Side chains at the interface of a nanobody and a VOC domain-containing protein

A tryptophan sits between a proline and an asparagine in a loop of our target, a VOC domain-containing protein. The binder, a nanobody, is modelled against this loop.

Target sequence: MIVTMTGVRELRLVVTADDYDEALRFYRDVLGLEQRAAFASDGGRVTILEAGRATLEITDPPHAEFIDSVEVGKRVAGHIRVAFEVTDSEGTTRRLEAAGAEVVAEPTRTPWNSLNARLRAPAGLQLTLFQELGE

Starting nanobody: QVQLQESGGGLVQPGGSLRLSCAASGFTKSEFMMSWVRQAPGEGREWVSSISWDGEETYYADSVKGRFTIARDNVKNTLYLLMDSLKSDDTAVYYCARLKQGGELISWGQGTQVTVSS

This is the structural model for those sequences.
Amino acid sequence: MIVTMTGVRELRLVVTADDYDEALRFYRDVLGLEQRAAFASDGGRVTILEAGRATLEITDPPHAEFIDSVEVGKRVAGHIRVAFEVTDSEGTTRRLEAAGAEVVAEPTRTPWNSLNARLRAPAGLQLTLFQELGE
Amino acid sequence: QVQLQESGGGLVQPGGSLRLSCAASGFTKSEFMMSWVRQAPGEGREWVSSISWDGEETYYADSVKGRFTIARDNVKNTLYLLMDSLKSDDTAVYYCARLKQGGELISWGQGTQVTVSS
């Protein structure tokens, strides 16, 4: 089956990490994103990781403040935040903390019944880990 | 699976009141954030109100604050919208829906017509 509805076929989030090996260990080896490919060029490296199904979410500033109030209790969101759905928000938070992430907010149950944690992580990313509690 | 059925719409004069209901089934072990959304003829859908899974937090669009009240009865799996001080601008089909993380809507009812006319 060919999907041709929009002309856009793939979203890639490209992040530059000053400490490439730290970032790769964190996202591939600890968070568990499967390596799709790796390339090298004139002294540089890139690794492509599978990150599950992806969407682009656009929020306005009042919505970003609302989400921070629910998840953290204070304004912390930057320009970009990356959210990963995980099966175990509490356990994943502990593993990522041990791998170098700063826990900004512990897993907290949201009004829409998910368990969300907020982290600062390698490659300069602010992360949300969320676990859907409804089924 | 979750099934949603709206009712309680009708024709009402400006300043009047209505109570909308949305019966929900298929909630076996968990609860969802529930919302009312409305659509006027020729317009996009407009979010009206939401209530948290446990009923402890409520949210309203500025256009309805102070006039509408959202409530839920988790024993009966029913969502309500109490509409007071209705205006002609409130004329629309009203839908209930459930929400997941990120505002993703998963399930819609068939809608119930509210008409506010002098």

Every structure here, and every gain, loss or neutral effect, is a computational estimate rather than a measurement. Residues are numbered sequentially along each chain, without an antibody numbering scheme.

At the start, binder Glu31, Met33, Ser52, Trp53 and Gln101 surround the target's Pro111, Trp112 and Asn113. Binder Phe32 and Lys100 lie near the target's C-terminus, and binder Tyr59 meets target Phe66. Each step makes one or more swaps in the parent sequence, the best design so far.

Step 1. Now, when it comes to serine 52 to asparagine in CDR2, with leucine 99 to histidine and glycine 102 to tyrosine in CDR3, predicted binding gets much worse. In the parent, Ser52 rests on target Pro111, while Leu99 and Gly102 only graze target Trp112 and Glu57, respectively. The variant cannot be placed reliably, and no single swap can be blamed.

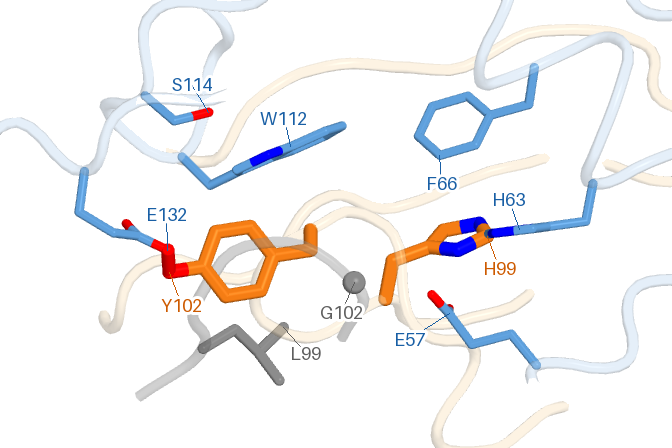
Glycine 102 to tyrosine and leucine 99 to histidine, with old side chains gray, new ones orange, and target residues, including Glu57 and Trp112, blue. In every panel, a dashed line is a polar contact in that particular model; the discussion ignores those that don't recur across predictions.

Step 2. Note: serine 52 to glycine is expected to weaken the complex. The side chain that meets target Pro111 is gone, and the binding geometry becomes uncertain. Glycine may also make CDR2 too flexible.

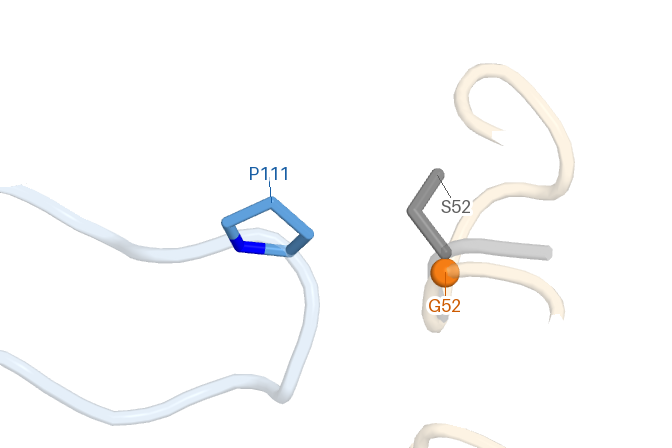
Serine 52 to glycine, beside target Pro111.

Step 3. If tryptophan 53 to tyrosine is engineered into CDR2, the target is predicted to find the binder a tighter partner. Both rings lie against target Arg109, Pro111 and Asn113, and the main-chain hydrogen bond with Pro111 persists. Tyrosine trades a hydrogen bond to the target's Thr110 backbone for one to Arg109. Binder Glu31 also gains packing and a hydrogen bond at target Glu135, despite their like charges, so the benefit may not be local. This becomes the parent sequence.

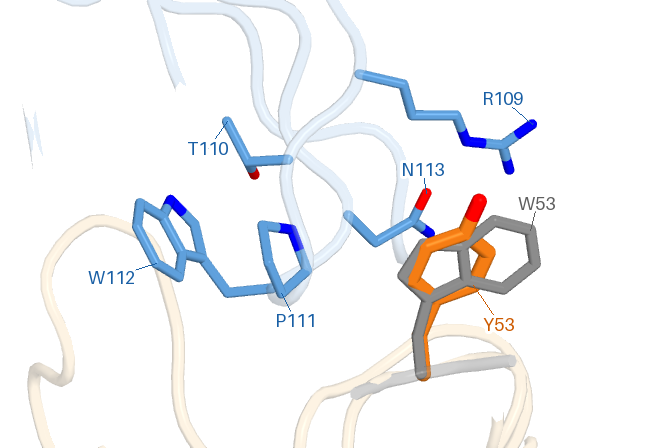
Tryptophan 53 to tyrosine, with target Arg109 through Asn113.

Step 4. Against the target, the glutamine 101 to valine variant is predicted to perform far worse than the parent. In this parent's model, Gln101 of CDR3 touches target Phe130 and hydrogen-bonds through its backbone to Glu132. Valine contacts target Ser114, Phe130 and Glu132 but loses that bond, and binder Glu31 stops packing against target Glu135. A branched, nonpolar side chain probably suits this largely polar patch poorly.

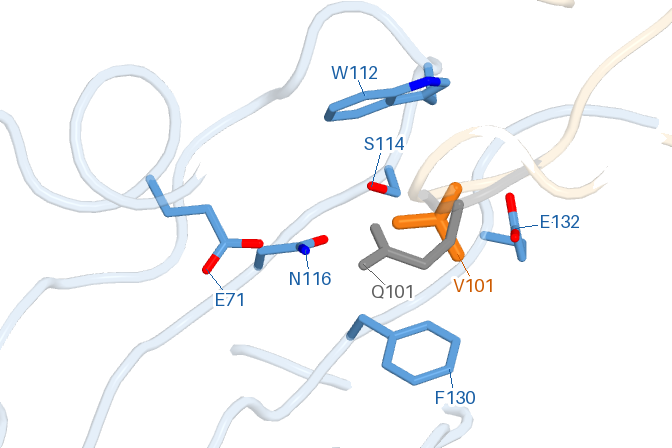
Glutamine 101 to valine, with target residues including Ser114, Phe130 and Glu132.

Step 5. On this prediction, glycine 103 to phenylalanine in CDR3 would make binding stronger. Glycine has no lasting contact, whereas the new ring reaches target His63, Phe66 and Trp112. Covering this aromatic cluster plausibly explains the gain, and the like-charge approach of binder Glu31 to target Glu135 also disappears. Phe103 joins Tyr53 in the parent sequence.

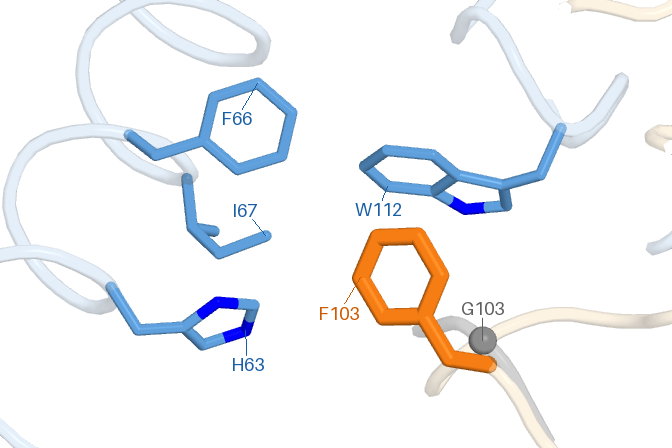
Glycine 103 to phenylalanine, with target His63, Phe66, Ile67 and Trp112.

Step 6. Now, when it comes to tyrosine 53 to tryptophan, predicted binding stays about where it was. The hydrogen bond moves from target Arg109 back to the Thr110 backbone, with the same ring packing, and binder Glu31 no longer rests on target Glu135. Tyrosine's earlier advantage seems to depend on context. The parent keeps Tyr53.

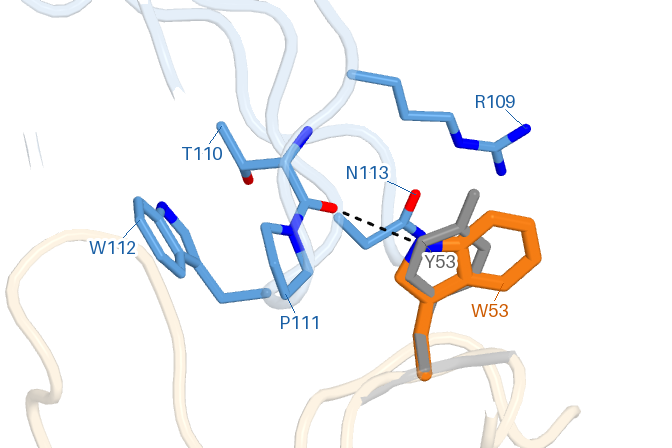
Tyrosine 53 to tryptophan, with target Arg109 through Asn113.

Step 7. Note: methionine 33 to alanine in CDR1 is expected to weaken the complex greatly. Methionine spans target Pro111 and Trp112, but alanine reaches only Trp112, and binder Glu31 lets go of target Glu135. A long, flexible, nonpolar side chain appears to fill space against these rings that a methyl group cannot.

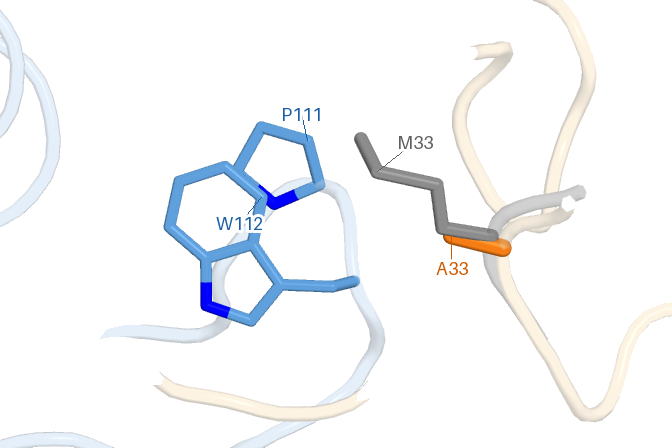
Methionine 33 to alanine, beside target Pro111 and Trp112.

Step 8. If serine 52 to phenylalanine, glutamine 101 to methionine and phenylalanine 103 to tyrosine are engineered in together, the binder is predicted to be a far looser partner. In the current parent, Gln101 hydrogen-bonds to target Trp112, Ser114 and Asn116, a network methionine cannot reproduce. A ring at 52 might crowd target Pro111, and a hydroxyl at 103 might disturb the aromatic cluster. Without a dependable model of the complex, these remain guesses.

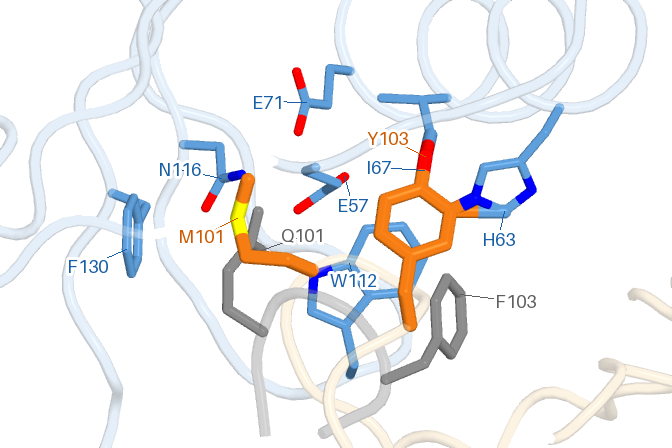
Glutamine 101 to methionine and phenylalanine 103 to tyrosine, with target residues including His63, Trp112 and Asn116.

Step 9. Against the target, the leucine 99 to threonine variant is computed to perform on par with the parent. Neither residue holds a contact with the target, which may be why a smaller, more polar side chain is tolerated. Leu99 stays.

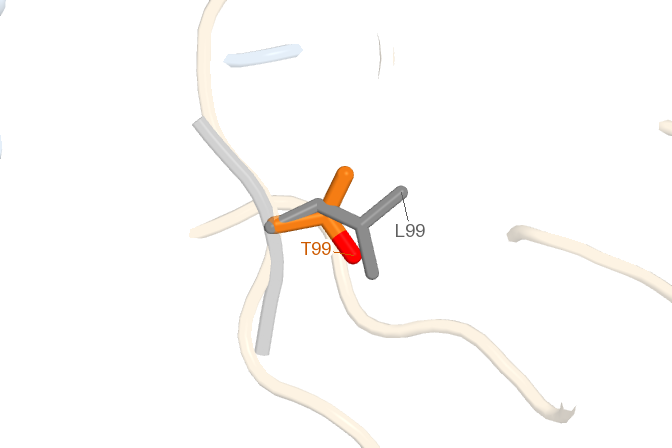
Leucine 99 to threonine, with no target residue near enough to draw.

Step 10. On this prediction, serine 52 to lysine would make binding much weaker. Lysine loses serine's contact with target Pro111 and finds no replacement. The nanobody shifts: its Met33, Trp47 and Tyr59 make new contacts, while its Glu31 leaves target Asn113 and Glu135. Together with the glycine result, this suggests a snug space suited to a small side chain.

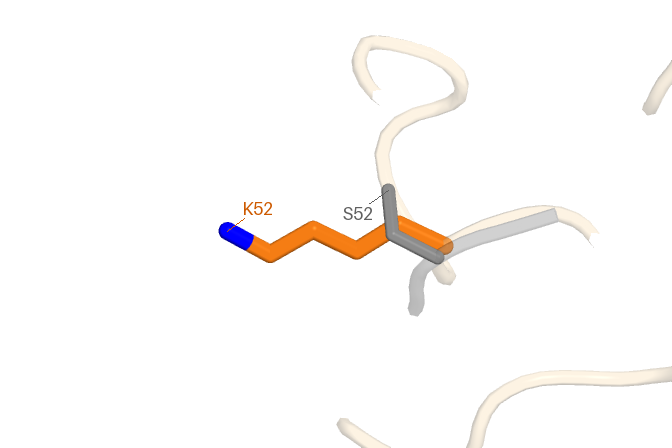
Serine 52 to lysine, with the old binder overlaid on the new pose and no target residue close enough to draw.

Step 11. Now, when it comes to tyrosine 53 to proline, predicted binding gets worse. Proline merely brushes target Arg109. It has neither an aromatic ring nor a backbone NH, which probably explains the lost packing and hydrogen bonds. The binder repositions, bringing its Met33 against target Arg109, Thr110 and Asn113 and breaking Glu31's bonds to the target.

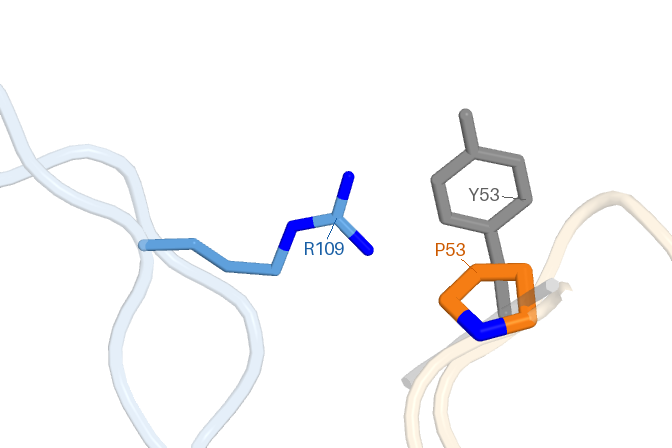
Tyrosine 53 to proline near target Arg109, with the old binder overlaid on the new pose.

Step 12. Note: combining lysine 29 to phenylalanine, tyrosine 53 to tryptophan and lysine 100 to arginine is expected to strengthen the complex. In CDR3, Lys100 only leans on target Glu132, whereas arginine adds salt bridges to Glu85 and Glu132, although it approaches the target's positive Arg53. Position 29 in CDR1 has no lasting contact either way, and Trp53 restores the bond to target Thr110. Target Glu135 gains a main-chain hydrogen bond with binder Thr28 and loses its packing with binder Glu31. Arginine is a plausible contributor, but no variant isolates it. All three swaps enter the parent sequence.

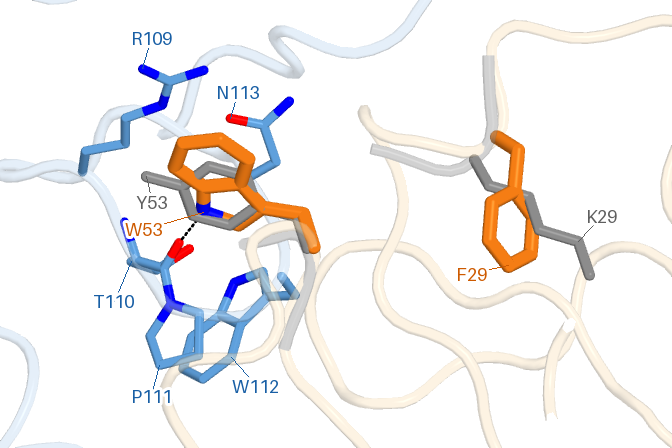
Tyrosine 53 to tryptophan and lysine 29 to phenylalanine, with target Arg109 through Asn113.

Step 13. If glutamate 31 to lysine, methionine 33 to alanine and glutamine 101 to asparagine are engineered in, the target is expected to find the binder a looser partner. Asn101 keeps glutamine's contacts, but Lys31 drops the bond to the target's Glu135 backbone and Ala33 misses target Pro111. Binder Thr28 and Phe103 also part from target Glu135 and His63, respectively. Step 7 makes alanine a suspect, though the effects are not separated here.

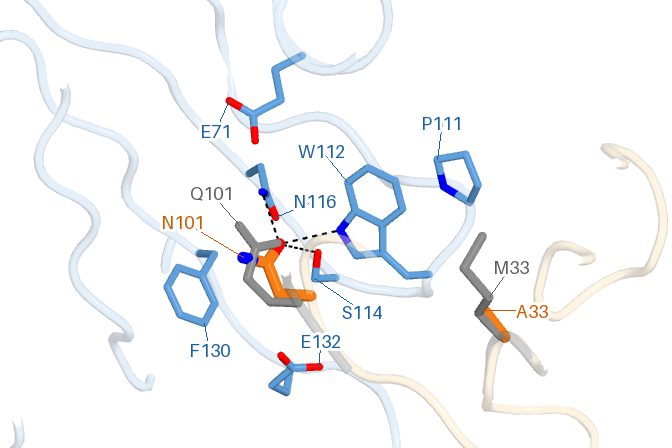
Glutamine 101 to asparagine and methionine 33 to alanine, with target residues including Pro111, Trp112, Ser114 and Asn116.

Step 14. Against the target, the glutamate 57 to aspartate variant is predicted to perform about as well as the parent. Either acid at this CDR2 position only skims target Pro111, so shortening it probably has little to disturb. The binder keeps Glu57.

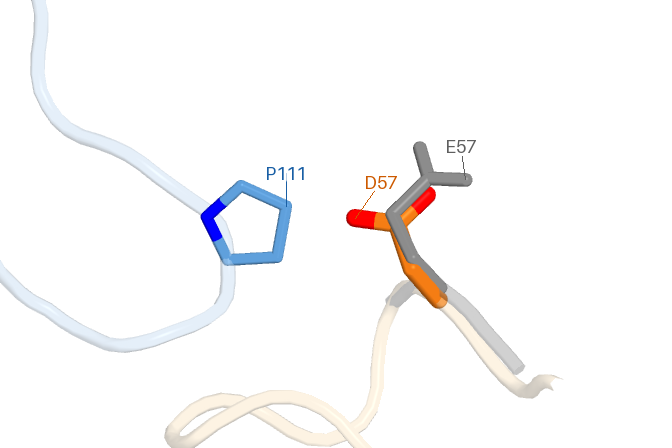
Binder glutamate 57 to aspartate, beside target Pro111.

Step 15. On this prediction, phenylalanine 32 to lysine, tryptophan 53 to glutamate and arginine 100 to phenylalanine would together make binding much weaker. Charges replace the rings that cover the target's C-terminus and Pro111 loop, and a ring replaces the partner of target Glu85 and Glu132. Any of these could be costly, but no trustworthy arrangement emerges to show which.

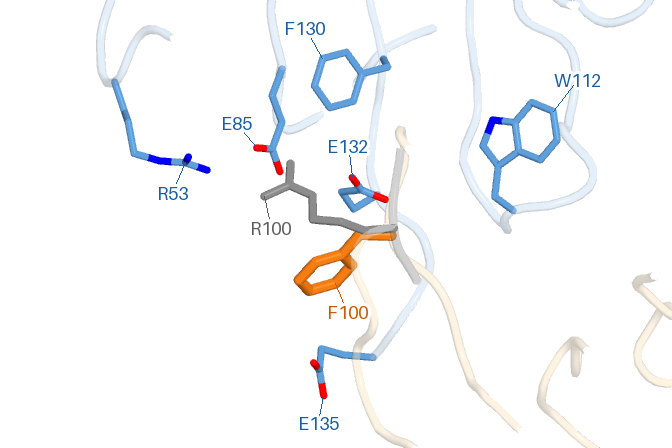
Arginine 100 to phenylalanine, with target residues including Arg53, Glu85 and Glu132.

Step 16. Now, when it comes to phenylalanine 32 to glutamine in CDR1, modelled binding gets far worse. The ring lies against target Gly134 and Glu135, which glutamine scarcely reaches, and binder Thr28 and Glu31 lose their hydrogen bonds to Glu135. The broad aromatic face may hold the target's tail where those bonds can form.

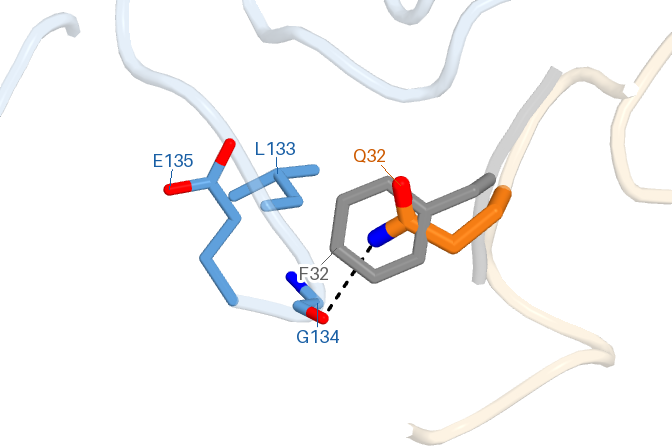
Phenylalanine 32 to glutamine, with target Leu133, Gly134 and Glu135.

Step 17. Note: methionine 33 to serine is expected to weaken the complex severely. Serine touches and hydrogen-bonds to target Asn113 but gives up Pro111 and Trp112, and binder Thr28 loses its bond with target Glu135. The new polar contact apparently cannot repay the missing nonpolar packing.

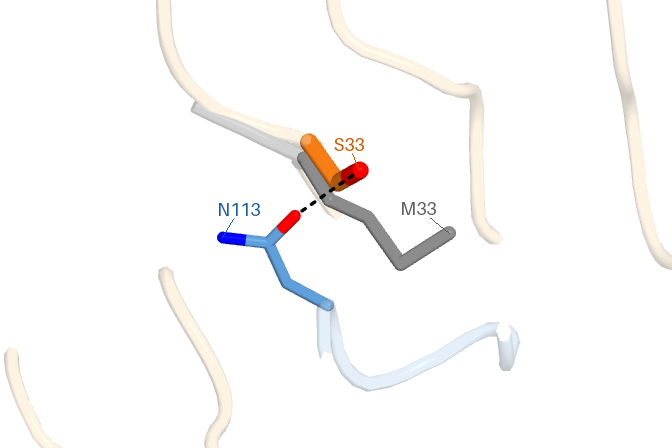
Methionine 33 to serine near target Asn113, with the old binder overlaid on the new pose.

Step 18. If tryptophan 53 to asparagine is engineered in, the binder is predicted to be a much looser partner. Of tryptophan's contacts, only packing against target Pro111 survives, and binder Thr28 and Glu31 lose contacts too. Asparagine has the backbone NH that proline lacks, so the missing aromatic ring is the likelier common cause.

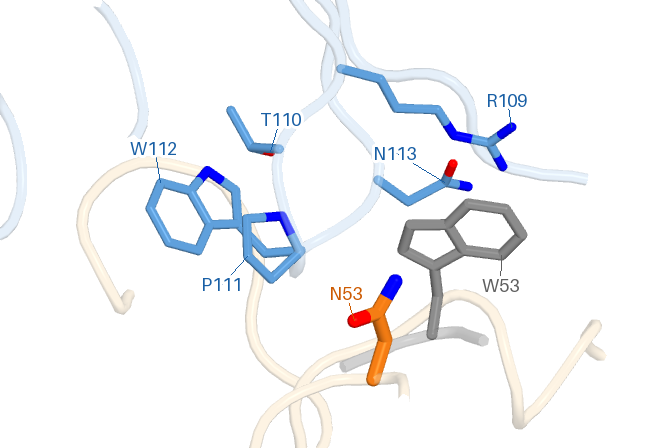
Tryptophan 53 to asparagine, with target Arg109 through Asn113.

The best design overall is the parent sequence from step 12, predicted to bind far better than the start. It carries lysine 29 to phenylalanine, lysine 100 to arginine and glycine 103 to phenylalanine, with position 53 back at tryptophan.

Final nanobody: QVQLQESGGGLVQPGGSLRLSCAASGFTFSEFMMSWVRQAPGEGREWVSSISWDGEETYYADSVKGRFTIARDNVKNTLYLLMDSLKSDDTAVYYCARLRQGFELISWGQGTQVTVSS

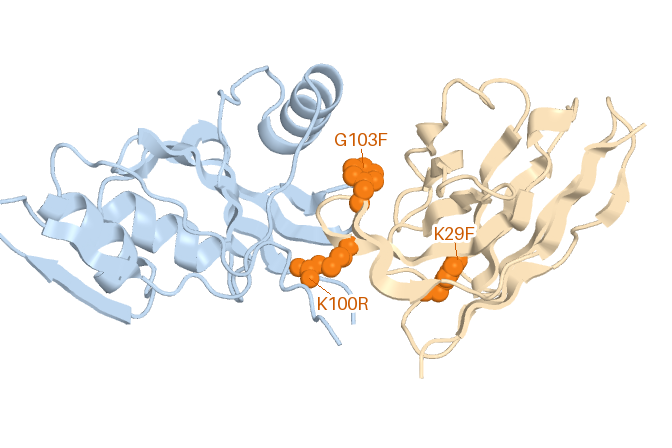
The whole final complex, with the target pale blue, the binder pale orange, and side chains that differ from the start as orange spheres.

What does this target want? The predictions favor a binder that encloses the target's Pro111 and Trp112 with a long nonpolar methionine at 33, a small serine at 52, and tryptophan or tyrosine at 53. They also favor phenylalanine at 103, against target His63, Phe66 and Trp112, and at 32, against the target's tail, where binder Thr28 and Glu31 add hydrogen bonds.

The polar part of the site appears to suit an amide at 101, with glutamine the best supported, facing target Trp112, Ser114 and Asn116. Arginine at 100 complements target Glu85 and Glu132, though its predicted benefit is seen only alongside other swaps. Binder positions 57 and 99 tolerate the single swaps tried there.

The predictions argue against shrinking 33, using glycine or a bulky residue at 52, removing the ring at 32 or 53, and putting valine at 101. They also suggest judging a new contact by what it displaces, since serine 33 and valine 101 each gain contacts while predicted binding falls sharply.